# A nanobody against a bacterial conjugal transfer protein

The target was a bacterial conjugal transfer protein: MKNDIDISALHTTPLGLDRIRRNLQLPGSADVVALCRGIVCDSTALIERKGKNWYITARQIKITVNAGSHTIITAKKSE

The starting binder was a nanobody (VHH): QWQLVESGGGLVQAGGSLRLSCTASGFGDNILAMGWYRQTAGNEREWVAFIFSGGNTIYADSVKGRFTISRDNAKNTVYLQMNSLKPEDTAVYYCATYVITSSGIAFYWGQGTPVTVSS

Folding the sequences together gives this model.
């Protein structure tokens, strides 16, 4: 499995931002994209490509990224 | 009963350096990331730098190459070394921590440390 995620290209949409904040119960002041970038870069991260998406699991958080656009689709607590 | 204890701010001339520190306690083993936001007068807080429990770091573009974040895990203390300071770095710097909870990620701020960079 090749993990060529371009961290600087990671971004999300307004709907994705709202979804991630709700899923993780983040306050509005939290920088969601910066937080997700840090989790994706975590040395313990397990990265799996399934279809068009990467699934990154680290620190009890699971992040879904569209591989083509580098769009963070969602993030949530594992399990 | 958590605490974030901040120190290291003050007044410095442009081109100078300051080192901020922040010690966290009361969060157990659940800290995901620690770092700083800053707020200039009349603006929203902006993130500056964070170090994650796994050791990786992230920096805002405006501070890359000038600021370095590091951590002493034994003391739950993070440091922000701020070099080549510019007047636009003038802000209140808030230590912040992201903590993993059963339902998500909680976010905590310190009281803030003023930094003034004079020209």
């Amino acid at each position: 499995m090749k993990n060529d995620i371009d961290i600087s290209a990671l971004h999300t949409t307004p709907l994705g931002l709202d979804r991630i904040r709700r899923n993780l119960q983040l306050p509005g002041s939290a920088d969601v994209v910066a937080l997700c970038r840090g989790i994706v870069c975590d040395s313990t991260a397990l990265i799996e490509r399934k279809g068009k998406n990467w699934y990154i699991t680290a620190r009890q958080i699971k992040i879904t990224v569209n591989a083509g656009s580098h769009t963070i689709i969602t993030a949530k607590k594992s399990e | 009963q958590w605490q974030l204890v901040e120190s290291g701010g003050g007044l410095v001339q442009a081109g100078g350096s300051l080192r901020l520190s922040c010690t966290a306690s009361g969060f157990g083993d659940n800290i995901l990331a620690m770092g700083w936001y800053r707020q200039t007068a009349g603006n929203e807080r902006e993130w500056v730098a964070f170090i994650f429990s796994g050791g990786n770091t992230i920096y805002a573009d405006s501070v890359k190459g000038r600021f370095t974040i590091s951590r002493d895990n034994a003391k739950n203390t993070v440091y922000l070394q701020m070099n080549s300071l510019k007047p636009e770095d003038t802000a209140v710097y808030y230590c912040a921590t992201y903590v993993i909870t059963s339902s998500g990620i909680a976010f905590y701020w310190g009281q803030g440390t003023p930094v003034t960079v004079s020209s």

The site centred on a target helix bearing A34, L35, G38, I39 and C41. Target L24, L26 and I61 extended its nonpolar surface, and D31, D42, R59 and K77 supplied charges nearby. All three binder loops, CDR1, CDR2 and CDR3, took part, along with some framework residues. Numbering is sequential along each chain and follows no antibody scheme.

All structures, and the effect of every substitution, were computed rather than measured. Each design was made from the best one so far, the incumbent, and compared with it.

## CDR3 and the edge of the site

The first design carried I105P. Binder I105 lay against target L26 and I61 and shared a backbone hydrogen bond with L24. Adding the substitution was predicted to weaken binding. No reliable pose emerged. Proline lacks an amide hydrogen and restricts the backbone, which may have mattered while the loop was held in this arrangement.

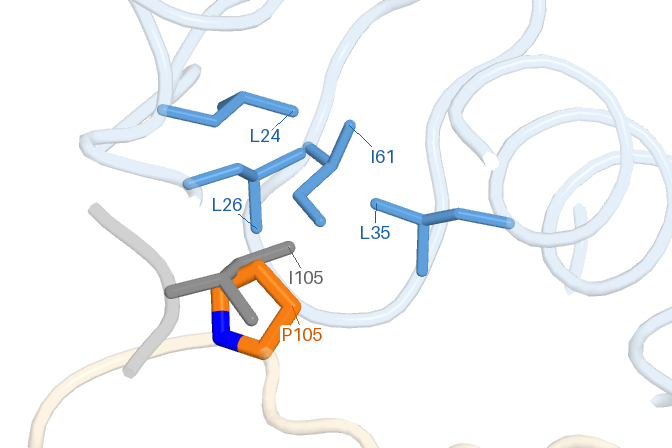
The I105P substitution, with the old side chain in gray, the new one in orange and target L24, L26, L35 and I61 in blue. Each close-up shows one of several predicted models, with close polar atoms joined by dashes; the text goes by what most predictions agree on, which may be fewer bonds.

In I100T/G104D, binder I100 had rested on target R59 and K77, while G104 had grazed L24 and K77. The change decreased the predicted affinity. The variant could not be placed with confidence, so the effect of a smaller, more polar residue at 100 could not be separated from that of a charge at 104.

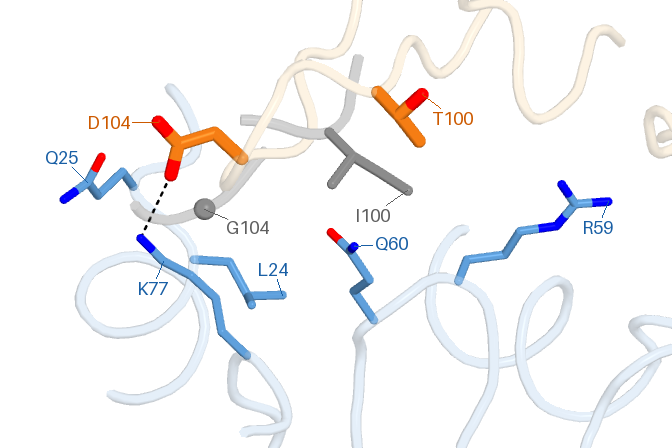
I100T/G104D beside target L24, Q25, R59, Q60 and K77.

## The face of the target helix

L32Y/Y98M replaced binder L32, which touched target I39 and R59, and binder Y98, which touched A30 and L35. Carrying both, the binder formed a modelled interaction far weaker than the incumbent's, with no dependable pose. A tyrosine at 32 may have crowded the helix, but neither substitution was tested alone.

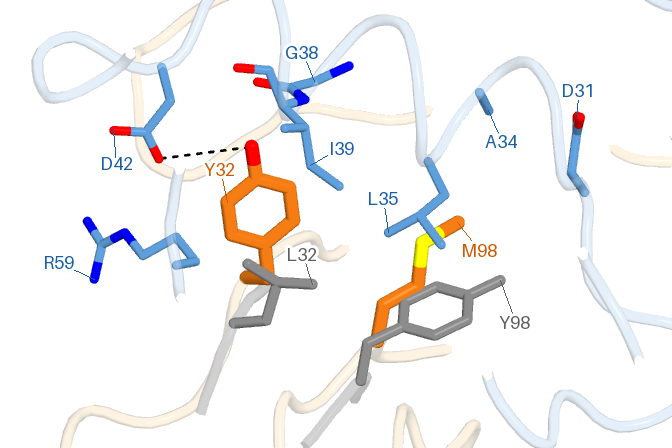
L32Y/Y98M with target residues including L35, G38, I39 and R59.

A33F enlarged a CDR1 residue that had no steady contact with the target. Against the incumbent, its predicted binding was judged better, and it was carried forward. F33 settled on target A34 and the pose shifted. Binder W47 lost its hydrogen bond to target D31, binder T101 its bond to K77, and binder Y98 its packing on A30. The small side chain of target A34 probably left room for a ring, whose burial outweighed those losses.

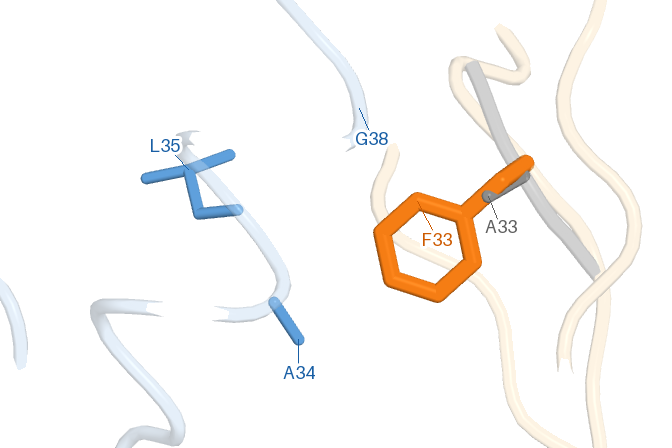
A33F near target A34, L35 and G38, with the old binder laid onto the new pose.

Y98I removed a CDR3 tyrosine that now touched target L35 and hydrogen-bonded to the backbone of D31. Adding it was expected to make binding tighter, and A33F/Y98I became the incumbent. I98 kept the L35 contact without the hydrogen bond. A compact side chain may have fitted this particular pose more easily, though the contacts alone did not explain the gain.

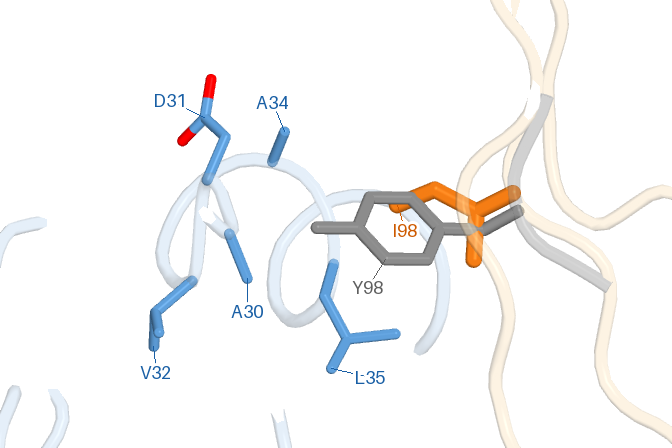
Y98I beside target A30, D31, V32, A34 and L35.

## The nonpolar patch and the CDR2 flank

I105Y altered the binder residue that now nestled among target L24, L26, L35 and I61. The change lowered the computed affinity. Y105 kept L35 and I61 and hydrogen-bonded to the backbone of target R59, but gave up L24 and L26. Binder I31 also lost its backbone bond to R59, and binder L32 its contact with G38. The new polar bond apparently did not repay a poorer fit to the patch.

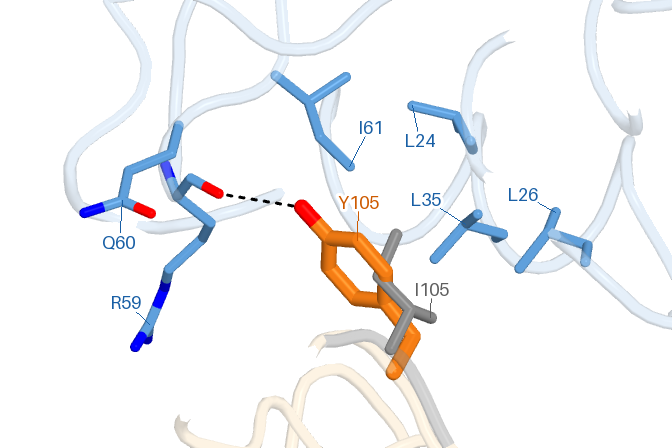
I105Y among target L24, L26, L35, R59, Q60 and I61.

G54S/I100H changed binder G54, whose backbone bonded to that of target C41, and binder I100, which leaned on R59. With this pair, the predicted interaction was far weaker than the incumbent's. No trustworthy pose was obtained. Histidine may have suited the space at 100 less well than an aliphatic group, but the serine could not be ruled out.

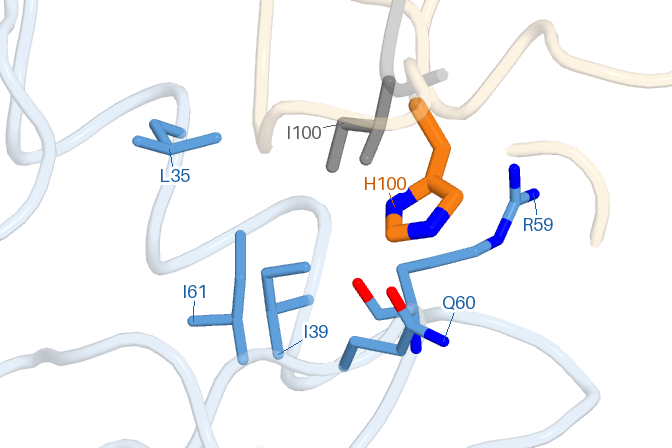
I100H near target L35, I39, R59, Q60 and I61, with the variant laid onto the earlier design's pose.

I105W returned to the isoleucine lying on target L24, L26, L35 and I61. Set against the incumbent, its modelled binding was judged worse. W105 retained only L35, and the backbone bond from binder I31 to target R59 again disappeared. Like tyrosine, the larger ring reached less of the patch, suggesting that shape mattered more than nonpolar bulk.

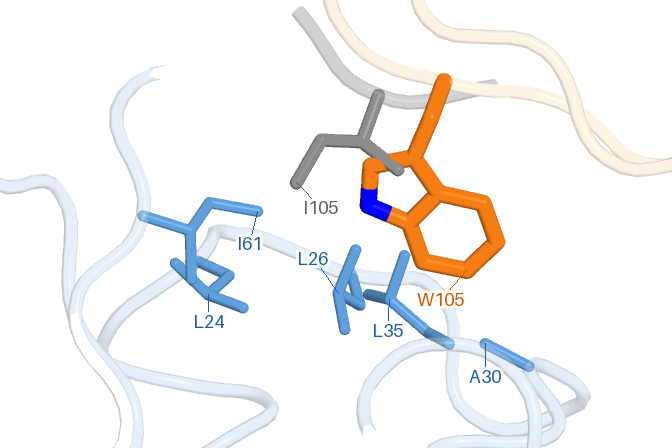
I105W with target L24, L26, A30, L35 and I61.

I58L/I105M exchanged that same isoleucine together with binder I58, which touched target I7, S8 and R37. Adding the pair was predicted to make binding much weaker, and the pose became uncertain. Both substitutions preserved hydrophobicity but removed a branch close to the backbone, so a loss of shape or rigidity at either position was plausible.

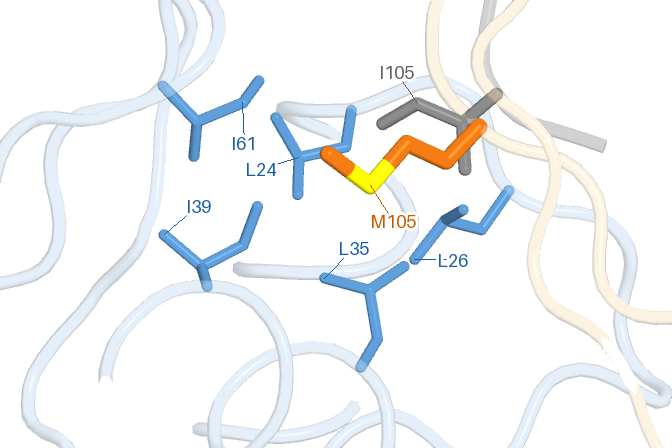
I105M beside target L24, L26, L35, I39 and I61.

## The loops around target L35

I98L rearranged the binder side chain resting on target L35. The change did not appreciably alter the predicted affinity, and the incumbent stayed. L98 touched the same residue, suggesting that this contact was indifferent to where the side chain branched.

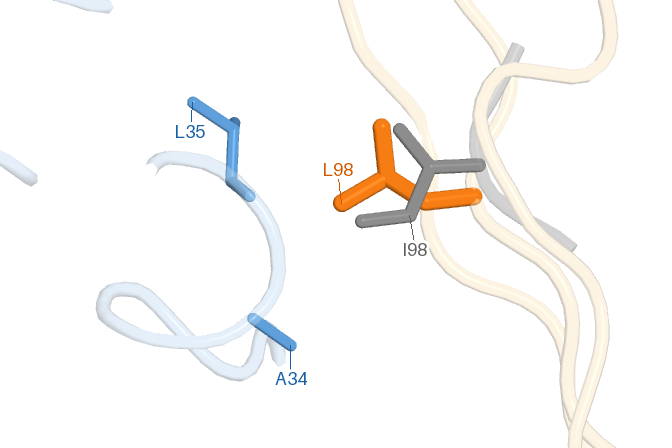
I98L next to target A34 and L35.

I100V/A106Q shortened binder I100, which lay on target R59, and replaced binder A106, which had no steady partner. Carrying these, the binder formed a computed interaction that roughly matched the incumbent's, and the pair was not kept. V100 touched target I61 as well as R59, while Q106 still found no lasting contact. Valine seemed an adequate stand-in for isoleucine.

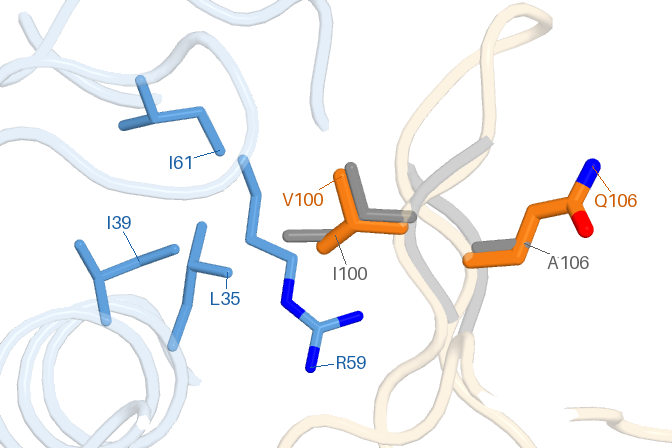
I100V/A106Q with target L35, I39, R59 and I61.

F107R replaced a CDR3 ring that lay across target A30 and D31. Compared with the incumbent, its predicted binding was judged far worse. No credible pose remained. Although arginine might in principle have paired with D31, a flexible, strongly hydrated side chain probably could not replace the packing of the ring.

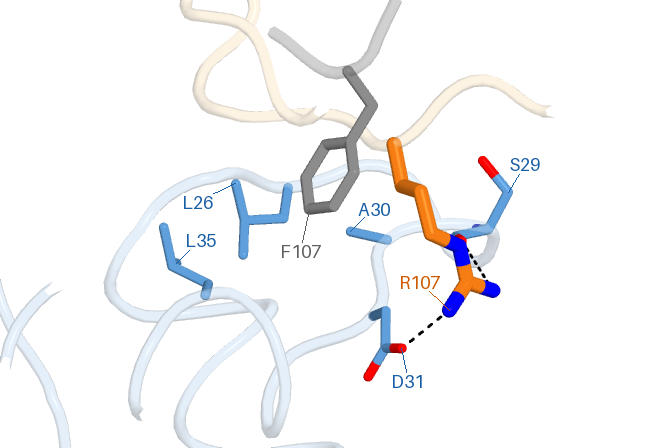
F107R near target L26, S29, A30, D31 and L35.

L32N changed a CDR1 leucine that contacted target L35, G38, I39, D42 and R59. Adding it was expected to weaken binding. N32 stayed against G38 and hydrogen-bonded to its backbone and to D42, but no longer touched L35, I39 or R59. The bonds from binder I31 to target R59 and from binder S53 to target D42 also went. The position appeared to need leucine's nonpolar fit more than new hydrogen bonds.

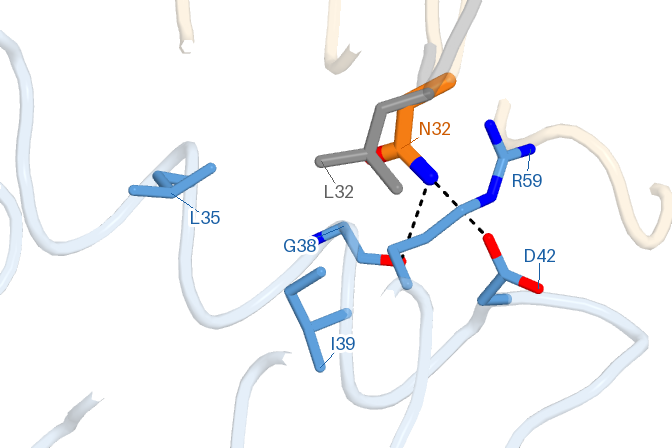
L32N among target L35, G38, I39, D42 and R59.

## The tip and base of CDR3

I100V/I105P combined substitutions at binder I100, on target R59, and binder I105, on L24, L26, L35 and I61. The change increased the predicted affinity, and both joined A33F/Y98I in the incumbent. P105 covered the same patch and V100 added target I61. Binder F33 gained target L35 and G38, binder F52 gained I7, and binder I98 drew back from L35.

Proline had fared worse in the starting design, where residue 105 made a backbone bond to target L24. That bond was already absent before this change, so the ring may now have stiffened the loop at little cost. The neutral result for I100V/A106Q hinted that valine alone was insufficient, but the gain could be assigned only to the pair.

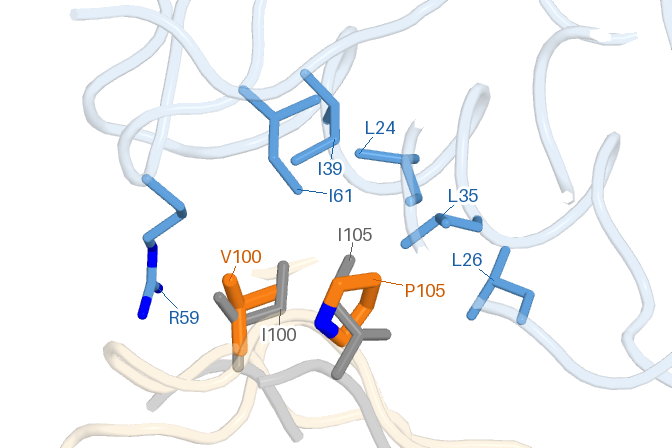
I100V/I105P against target L24, L26, L35, I39, R59 and I61.

G104D put an acidic side chain on a binder glycine that only brushed target K77. Carrying it, the binder formed a weaker modelled interaction than the incumbent did. D104 made a salt bridge with K77, binder I98 gained target A34 and L35, and binder S103 gained Q60. However, binder F33 lost L35 and binder F52 lost I7. The salt bridge may not have paid for desolvating the charges and disturbing the packing elsewhere.

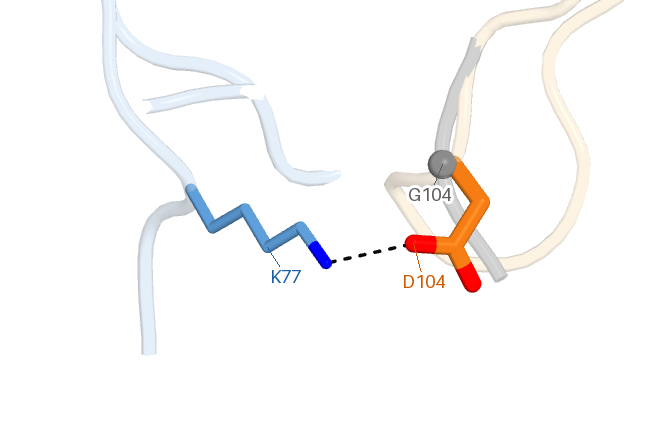
G104D beside target K77.

I98Y restored the original tyrosine where binder I98 now scarcely reached target L35. Its predicted binding was judged about equivalent to the incumbent's, and I98 was retained. The pose shifted, with Y98 touching target L26 and bonding to the backbone of L24. Binder R45 gained a backbone bond to target S29, and binder W47 gained D31 and A34, while binder L32 lost G38 and D42 and binder F33 lost A34. The framework's gains seemed to offset CDR1's losses.

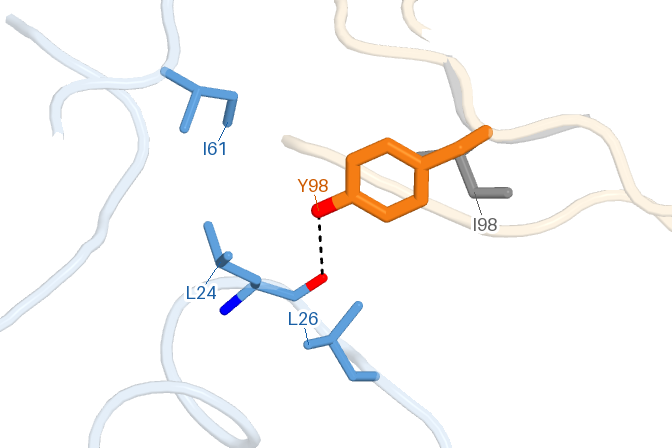
I98Y near target L24, L26 and I61, with the old binder laid onto the new pose.

P105M replaced the binder proline seated on target L24, L26, L35 and I61. Adding it was predicted to make binding far weaker, and no reliable pose was found. Together with the tyrosine and tryptophan designs, this suggested that the patch preferred a compact side chain to a long or bulky one.

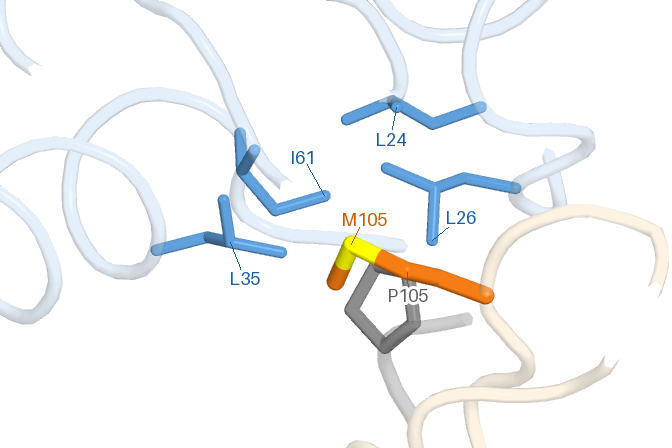
P105M with target L24, L26, L35 and I61.

## The end of the helix and target R59

G54R added a long side chain to the CDR2 glycine whose backbone bonded to target C41. The change increased the computed affinity and entered the incumbent. R54 kept that bond, lay along target C41 and S43, and hydrogen-bonded to the backbone of D42. Binder S53 traded its bond to D42 for packing there and a bond to S43, and binder F107 gained target L35. Arginine probably helped by extending the interface past the end of the helix, since no salt bridge appeared.

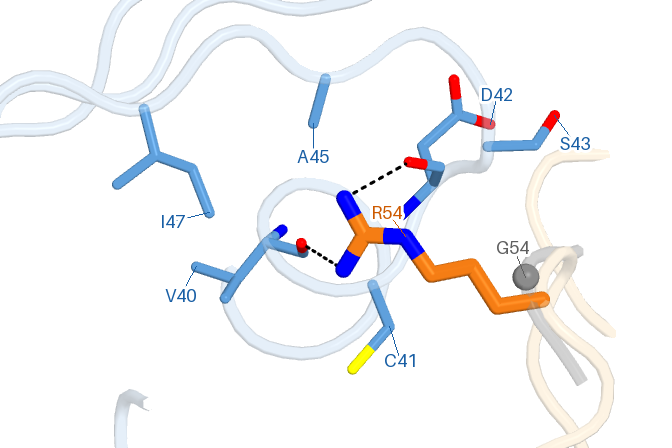
G54R beside target V40, C41, D42, S43, A45 and I47.

N30H altered a CDR1 residue in glancing contact with target R59. Carrying it, the binder formed a predicted interaction about as strong as the incumbent's, and the substitution was not kept. H30 likewise only skimmed R59, and binder F107 lost target L35. The position was probably too peripheral for this exchange to matter.

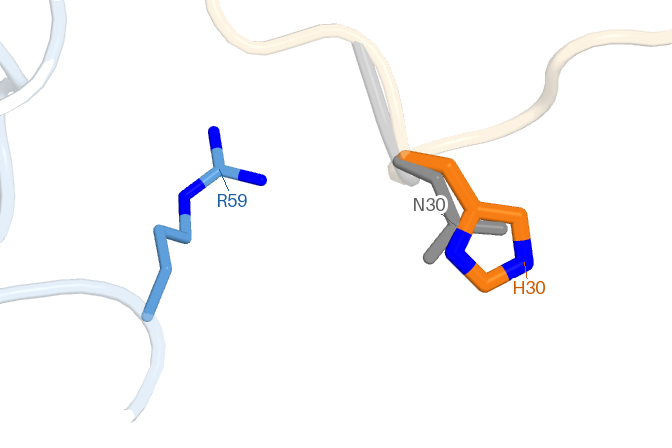
N30H next to target R59.

## The interface as a whole

The best design was A33F/G54R/Y98I/I100V/I105P: QWQLVESGGGLVQAGGSLRLSCTASGFGDNILFMGWYRQTAGNEREWVAFIFSRGNTIYADSVKGRFTISRDNAKNTVYLQMNSLKPEDTAVYYCATIVVTSSGPAFYWGQGTPVTVSS

Its predicted binding was far better than that of the starting nanobody, and its interface was modelled with confidence.

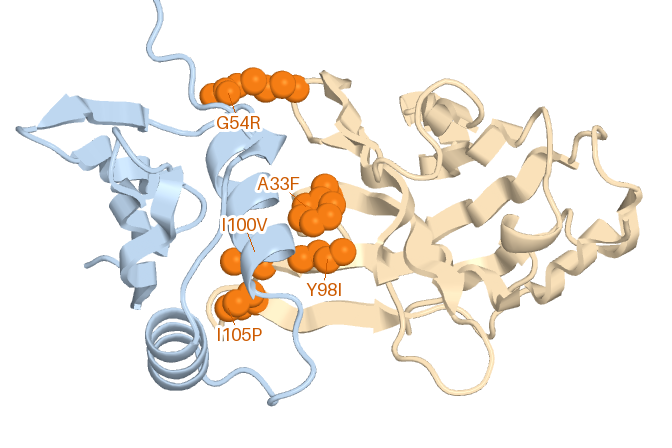
The whole complex, with the target in pale blue, the binder in pale orange and the side chains of A33F/G54R/Y98I/I100V/I105P as orange spheres.

The predictions favored a binder that covered the target helix with closely fitting nonpolar groups: leucine at 32 against target G38 and I39, phenylalanine at 33 over A34, L35 and G38, and phenylalanine at 107 on A30, D31 and L35. The target patch of L24, L26, L35 and I61 called for a compact residue at binder position 105. Isoleucine served, and proline paired with V100 did better once A33F/Y98I was in place. On the other flank, binder F52 and I58 lay against target R37, while arginine at 54 added contacts and preserved the backbone bond to target C41. Binder positions 30 and 106 tolerated the substitutions tried, and the preference at 98 depended on the surrounding sequence.

The predictions disfavored long or aromatic side chains at binder position 105, asparagine at 32, arginine at 107 and aspartate in place of G104. New hydrogen bonds and salt bridges were not favored where they came at the expense of existing nonpolar packing.